# Designing a minibinder for a methylmalonyl-CoA epimerase

The target is a methylmalonyl-CoA epimerase, or possibly one domain of it, from a bacterium of candidate division Zixibacteria.

Target sequence: MGAVSHIGIAVENLEEAIELFSEILGCRPESIEDIAEQKVKVAIFRPGGENTTAIELVCPQSESSPVKKYLDKQGPGLHHISIGVEDLAGKLKKLKSNDFRLIDEAPRDGAEGKKIAFVHPSSTAGVLIELEQE

The site spans strands lined with nonpolar side chains, along with neighboring helices and loops. Our binder is a 70-residue minibinder with four helices.

Starting design: SSSSSARDRAIRVFDKLFALMGVDDPALIRLIRFLLEMQADRGDDFDDFWDDDDDDDDDLEDFIDLISRR

Here is the predicted structure of the unmutated complex.
Amino acid sequence: MGAVSHIGIAVENLEEAIELFSEILGCRPESIEDIAEQKVKVAIFRPGGENTTAIELVCPQSESSPVKKYLDKQGPGLHHISIGVEDLAGKLKKLKSNDFRLIDEAPRDGAEGKKIAFVHPSSTAGVLIELEQE
Amino acid sequence: SSSSSARDRAIRVFDKLFALMGVDDPALIRLIRFLLEMQADRGDDFDDFWDDDDDDDDDLEDFIDLISRR
Repeated sequence: MGAVSHIGIAVENLEEAIELFSEILGCRPESIEDIAEQKVKVAIFRPGGENTTAIELVCPQSESSPVKKYLDKQGPGLHHISIGVEDLAGKLKKLKSNDFRLIDEAPRDGAEGKKIAFVHPSSTAGVLIELEQE
Repeated sequence: SSSSSARDRAIRVFDKLFALMGVDDPALIRLIRFLLEMQADRGDDFDDFWDDDDDDDDDLEDFIDLISRR
């Protein structure tokens, strides 16, 4: 059983995107945060409530933000998805045998001791996929 | 049209990904399809941006750092 932890949507204008996604999702953002080290501002929606998938609108705050690089090349859109899975190593073998291009063929150590792995966006329509071991 | 073909490929890829990962959240899957459709209607072939060129490696590391900090 897998569950999407969050999705990140790159946007050019945060205020306009907030109004659009408030309409689409039927709720207001629960928070708006500046992430100075990544030079982005993030609006976080959680339409299902506490402990459910977060939908994050990510807007660059400078020309040097990595999200700005994405926007310049791809335009606004779905930037990344994080999925929690059971048996991460087994899931990576499944993905490889089903024509997905892996960045990580085996789990690596992530933040706070979590095992994670990434799927290359070239095989997932330009969307970076993170898998987390639950 | 060519954008319609890219849209169909993207949708099939994500349907397959979610099935393999065991994701069963119809409302979220519909939102993701909506976003992919909007991107395909604007954009060209997704493969052109993420080819195997070495130029993309630095961009990927920046994106990985963005996600991993969370």

All structures and binding effects here come from computation, not measurement. Each mutant is made from, and compared with, the best design so far, called the parent. Mutations always refer to the binder.

## F18L, L20V, I32K and F49M

Problem: Do F18L, L20V, I32K and F49M undermine what the parent already does well?

Solution: Yes, predicted binding is far worse, so the parent stays. Binder positions 18 and 32 lose their hold on target I83 and I81, and binder F14 slips off target I81 and I129. V20 and M49 still reach the target. Putting a charged lysine against a nonpolar strand is a plausible cause, though no mutation is tested alone.

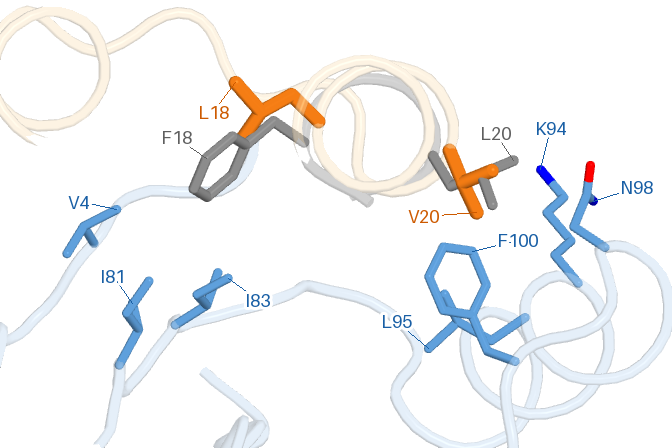
L20V and F18L near target I81, I83, K94 and F100, with old side chains gray, new ones orange and target residues blue. In every panel, a dashed line is a polar contact in that particular model; the text follows the consensus of the predictions, so the two can differ.

## L20V and I67V

Problem: Do L20V and I67V disrupt association with the target?

Solution: No, predicted association is unaffected, and neither is kept. In helix 1, the shorter V20 trades target F100 for L95. In helix 4, V67 retains isoleucine's partners: target H80, F118, L128 and E130. L20V therefore seems unlikely to explain the previous loss by itself.

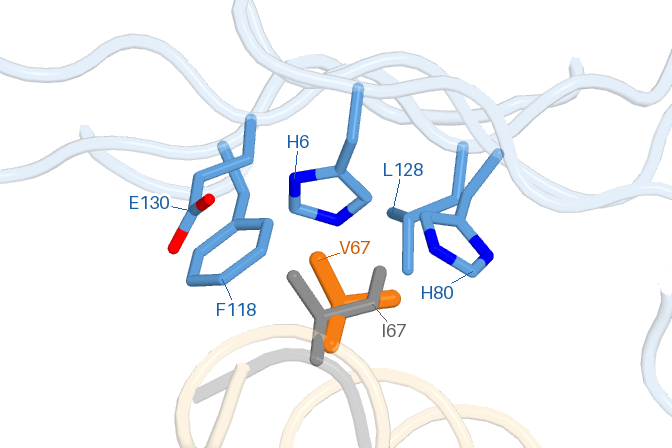
I67V with target H80, F118, L128 and E130.

## D47A and I64V

Problem: What do D47A and I64V do to the interaction?

Solution: Nothing notable; the modelled interaction holds, and the parent stays. Binder D47 only grazes target S122, so alanine has little to lose. V64 rests on target F118 as isoleucine does, suggesting that a smaller branched side chain is enough.

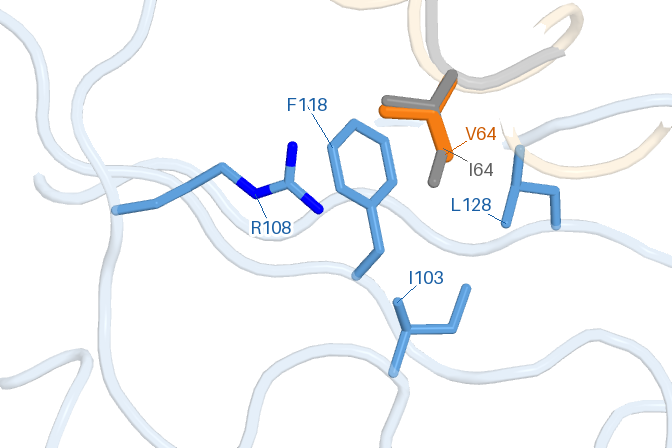
I64V with target I103, R108, F118 and L128.

## Q39L and L60A

Problem: Do Q39L and L60A undermine the parent's hold on the target?

Solution: No, the mutant keeps pace in the predictions without replacing the parent. Lacking an amide, binder L39 cannot make glutamine's hydrogen bond to the target L78 backbone. A60 gives up leucine's packing against target I103, H120, P121 and L128. The contacts do not explain why these losses cost so little.

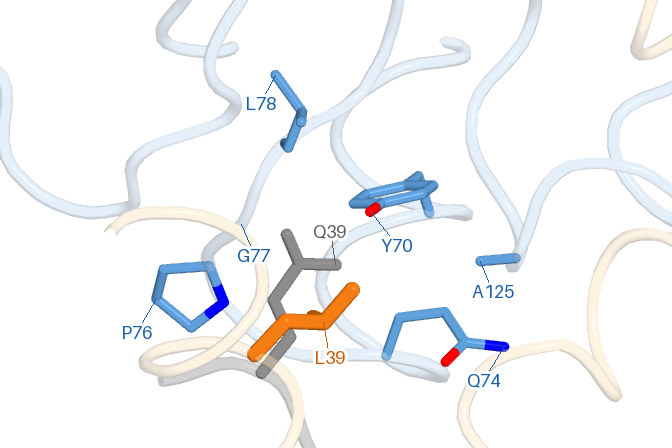
Q39L with target P76, G77 and L78.

## K16L and S68N

Problem: Do K16L and S68N disrupt association?

Solution: No, computed association is about the same, and both are dropped. Binder L16 loses lysine's hydrogen bond to the target N98 backbone but still lies against F100. At binder position 68, asparagine, like serine, only brushes target I116 and E130.

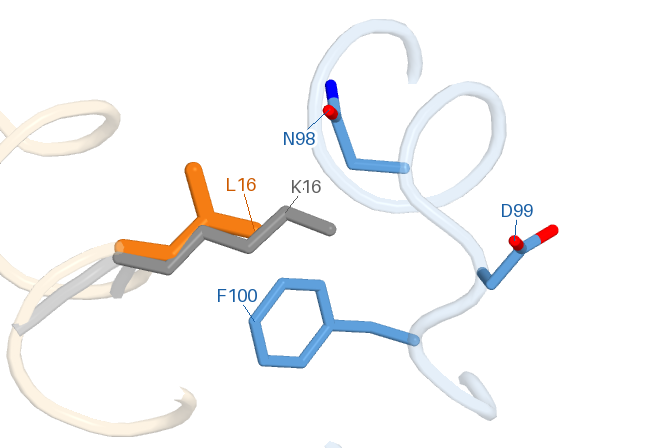
K16L with target N98, D99 and F100.

## D24E, D56E, L60G and R69F

Problem: What do D24E, D56E, L60G and R69F do to the interaction?

Solution: The predicted interaction holds steady, so the parent stays. Both acidic swaps sit in binder loops with little or no target contact. G60 sheds leucine's packing, while F69 leaves arginine's partner, target E37, for I35, Q38 and V42. The ring's new contacts may offset losses elsewhere.

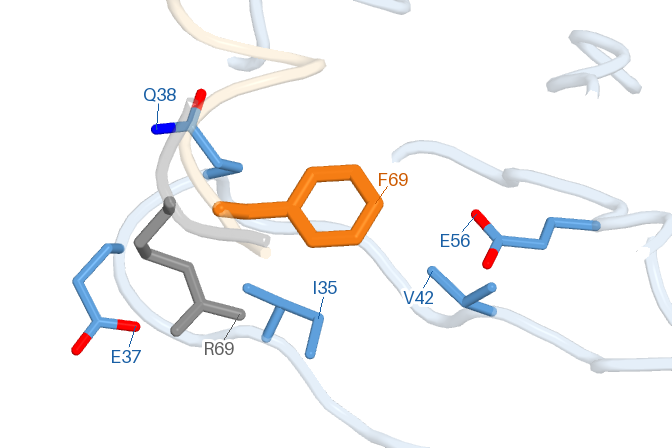
R69F with target I35, E37, Q38 and V42.

## F14M, L28I, Q39N and I67V

Problem: Do F14M, L28I, Q39N and I67V undermine what the parent does well?

Solution: No, they are predicted to build on it, and this mutant becomes the parent. Binder M14 keeps target T124, V127 and I129 but releases I81. I28 still meets target V4 and T53, N39 preserves the hydrogen bond to the target L78 backbone, and V67 lets go of target L128.

Elsewhere, binder L17 gains target L95, I32 gains target L78, and R42 gains a hydrogen bond to target Y70. These conservative swaps may let the helices settle more snugly, but the credit belongs to the group.

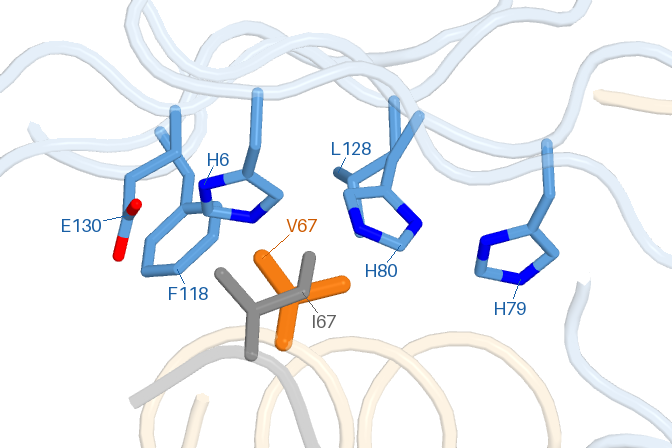
I67V with target H79, H80, F118, L128 and E130.

## D51N and D65E

Problem: Do D51N and D65E disrupt association?

Solution: No, association is expected to be unaffected, and neither carries forward. Before and after, binder position 51 just skims target S122, and position 65 skims target Q38. Such peripheral positions probably have little influence.

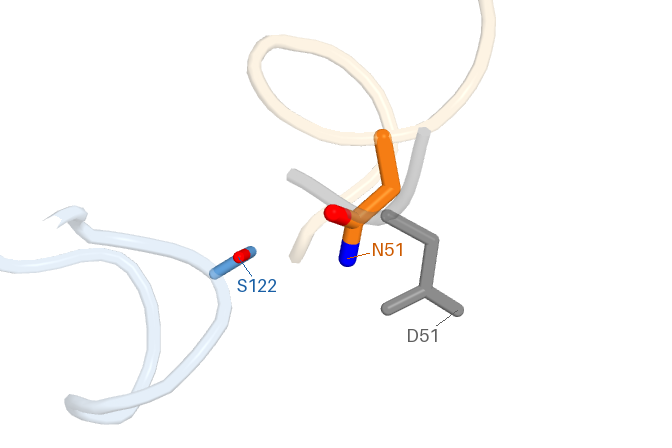
D51N with target S122.

## L35P and R42I

Problem: What do L35P and R42I do to the interaction?

Solution: They loosen the predicted interaction and are discarded. Binder P35 keeps target I9 and L78 but loses F21, and proline, with no backbone NH, may distort helix 2. Isoleucine at 42 cannot replace arginine's hydrogen bonds to target Y70 and the backbone of Q74, G75 and P76. Either change could be responsible.

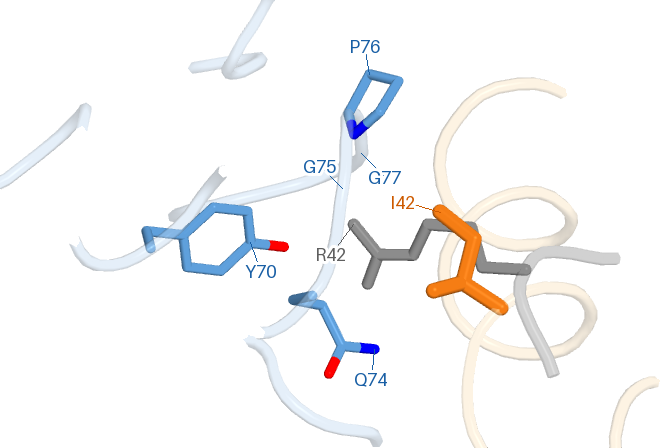
R42I with target Y70, Q74, G75 and P76.

## L20E, W50V, D51T and F63L

Problem: Do L20E, W50V, D51T and F63L undermine the parent's hold?

Solution: No, predicted binding keeps pace, and the parent stays. Binder E20 exchanges some packing for a hydrogen bond to target N98. V50 loses tryptophan's contacts with target Y70, P121 and G126, and T51 makes no lasting contact. L63 keeps target H79 but releases P66 and Y70. Apparently neither large ring is essential.

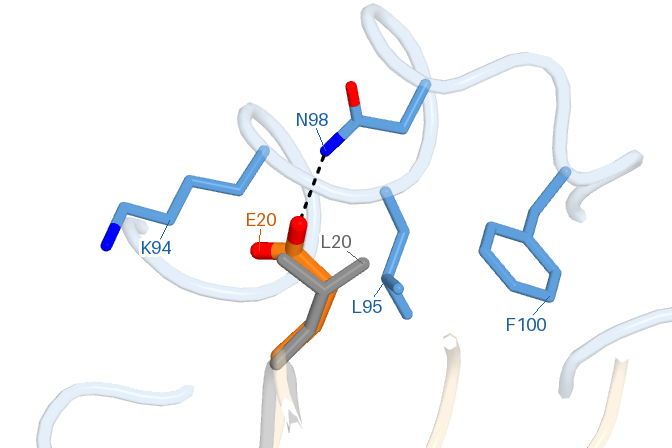
L20E with target K94, L95, N98 and F100.

## M14Q, R42N, F46H and I64W

Problem: Do M14Q, R42N, F46H and I64W disrupt association?

Solution: Yes, modelled association is disrupted, so none is kept. Polar Q14 abandons methionine's patch on target T124, V127 and I129. The short N42 retains only the hydrogen bond to the target P76 backbone. H46 still meets target Q74, and W64 adds target R108. Both replacements of binder R42 accompany a decline, which suggests its reach matters, although position 14 is also a suspect.

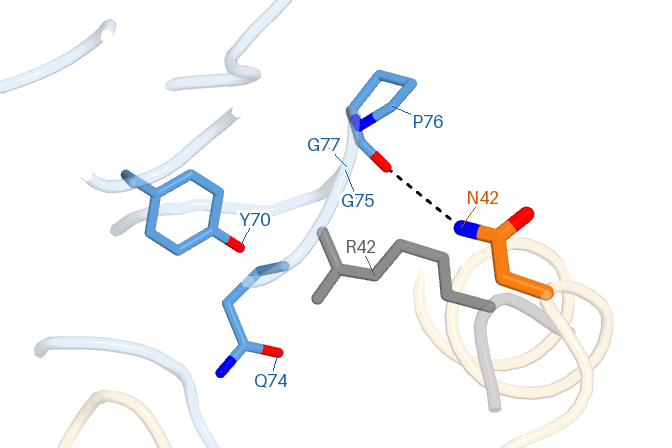
R42N with target Y70, Q74, G75 and P76.

## L17I, F34D, D62N and R69S

Problem: What do L17I, F34D, D62N and R69S do to the interaction?

Solution: Little changes in the computed interaction, and the parent stays. Binder I17 remains on target F100 and I129, swapping L95 for T124. D34 loses the ring's contact with target I24, N62 stays on target P66, and S69 gives up a glancing touch on target Q38. The lost contacts appear dispensable.

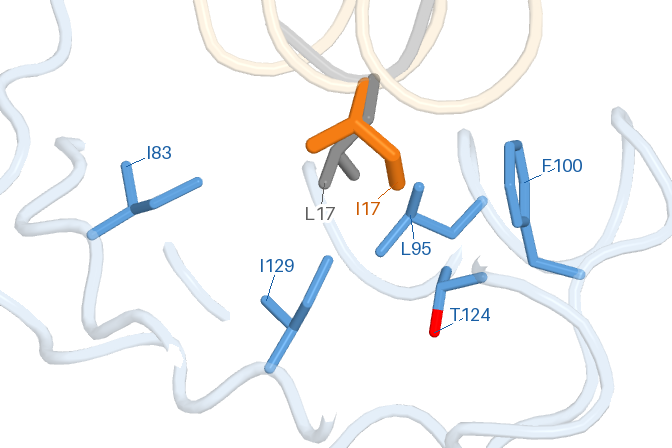
L17I with target L95, F100, T124 and I129.

## F46Q and W50V

Problem: Do F46Q and W50V undermine what the parent does well?

Solution: No, the mutant is predicted to keep pace, and is set aside. In helix 3, Q46 only brushes phenylalanine's partner, target Q74. V50 again loses tryptophan's packing and its hydrogen bond to the target G126 backbone. This helix seems to contribute less than its contacts imply.

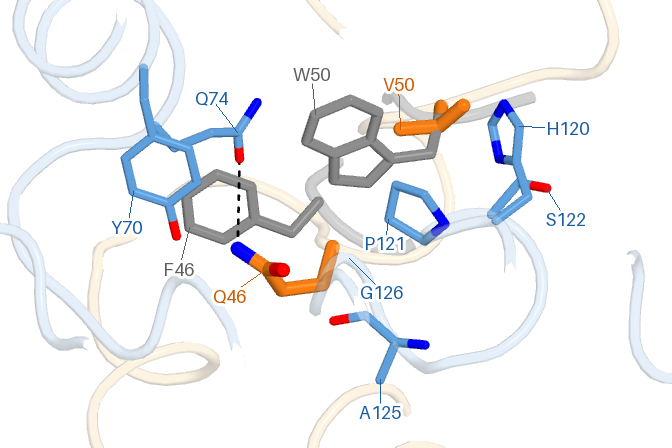
W50V and F46Q with target Y70, Q74, P121 and G126.

## K16E, V23A, I64M and D65E

Problem: Do K16E, V23A, I64M and D65E disrupt association?

Solution: No, predicted association is unaffected, and the parent stays. Binder E16 loses target N98 but keeps F100, while A23 eases off target G2 and V4. M64 covers target I103 and F118 as isoleucine does, and E65 remains peripheral. A new salt bridge from binder R70 to target E33 may compensate for the losses.

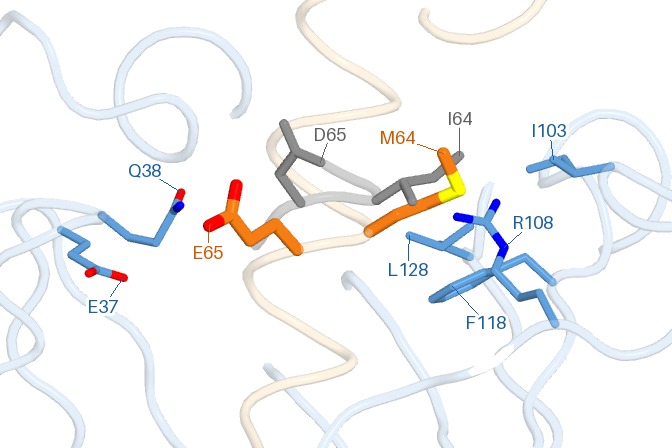
I64M and D65E with target Q38, I103 and F118.

## F63T and S68A

Problem: What do F63T and S68A do to the interaction?

Solution: They tighten the predicted interaction, and this mutant becomes the parent. Binder F63 packs against target P66, Y70 and H79, whereas T63 makes only light contact. A68 settles onto target F118, which serine merely grazes. Alanine favors helices and suits an aromatic neighbor, and removing the ring at 63 may give helix 4 room to settle. Neither mutation is isolated, so the gain belongs to the pair.

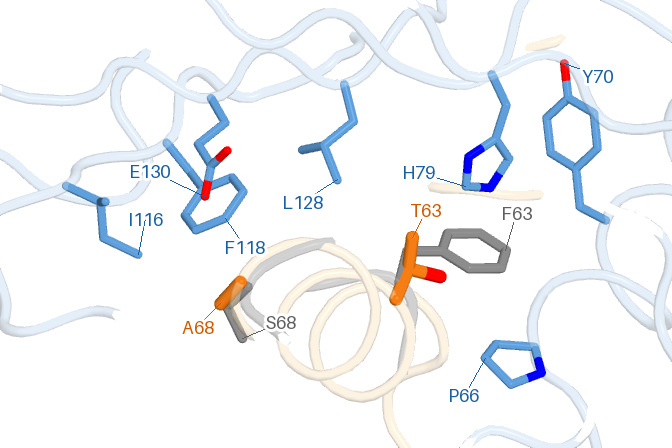
F63T and S68A with target P66, Y70, H79 and F118.

## M21A and I64V

Problem: Do M21A and I64V undermine the parent's hold?

Solution: No, computed binding keeps pace, and neither is kept. Binder M21 reaches among target I83, V85, K91, L95 and L131, a pocket that alanine hardly enters. Binder V23 picks up target I83, perhaps compensating. V64 keeps target F118 and trades I103 for L128.

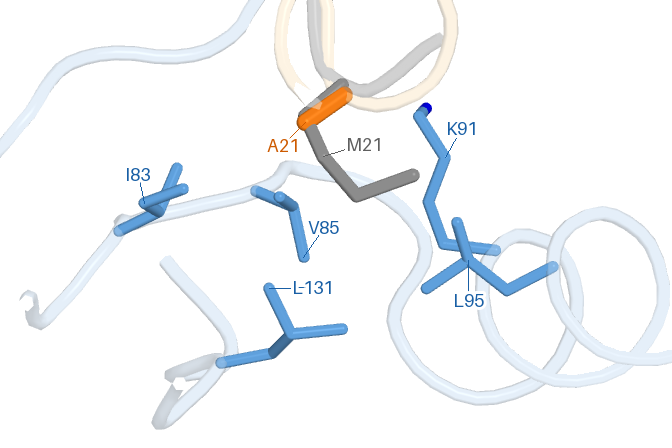
M21A with target I83, V85, K91, L95 and L131.

## L20V and M21A

Problem: Do L20V and M21A disrupt association?

Solution: No, association is expected to be unaffected, so the parent stays. Binder V20 releases target F100, and A21 keeps only target I83, which binder V23 again joins. Even shortened together, these helix 1 side chains seem to provide enough nonpolar cover.

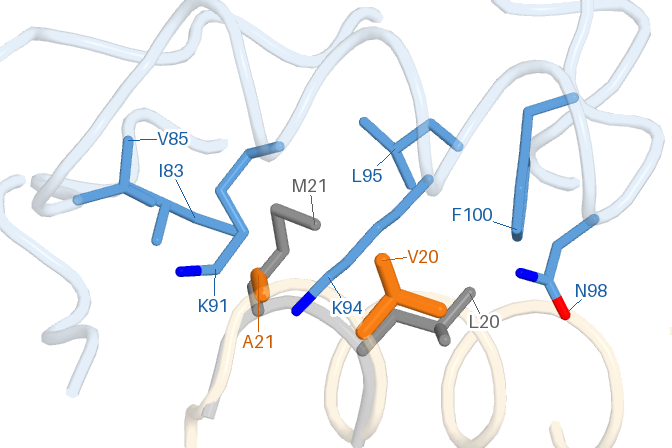
M21A and L20V with target I83, K94, L95 and F100.

## What this target wants

The best design carries F14M, L28I, Q39N, F63T, I67V and S68A. It is predicted to bind better than the start, with a confidently modelled interface.

Final design: SSSSSARDRAIRVMDKLFALMGVDDPAIIRLIRFLLEMNADRGDDFDDFWDDDDDDDDDLEDTIDLVARR

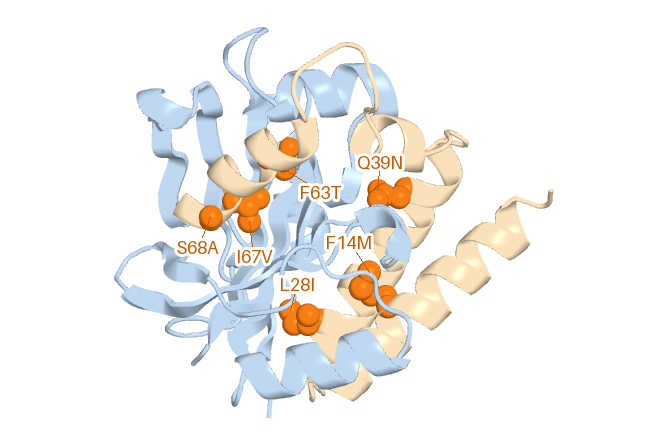
The final complex, with the target pale blue, the binder pale orange and side chains that differ from the start as orange spheres.

The predictions favor a nonpolar face on helices 1 and 2: methionine at binder position 14 against target T124 and V127, leucine or isoleucine at 17 against target F100 and I129, and aliphatic side chains at 28, 32 and 35 against target V4, I81 and L78. They also favor arginine at binder position 42, hydrogen bonding to target Y70 and the Q74 to P76 backbone. Asparagine fits at 39, though its hydrogen bond appears optional.

In helix 4, the predictions favor the small pair T63 and A68, with nonpolar side chains at 64 and 67 covering target F118. Binder positions 16, 20, 21, 50 and 60 tolerate substantial change despite their contacts.

The changes to avoid are lysine at 32, proline at 35, glutamine at 14 and the loss of R42. Each appears only alongside other mutations, so these are the likeliest causes of weaker predicted binding rather than proven ones.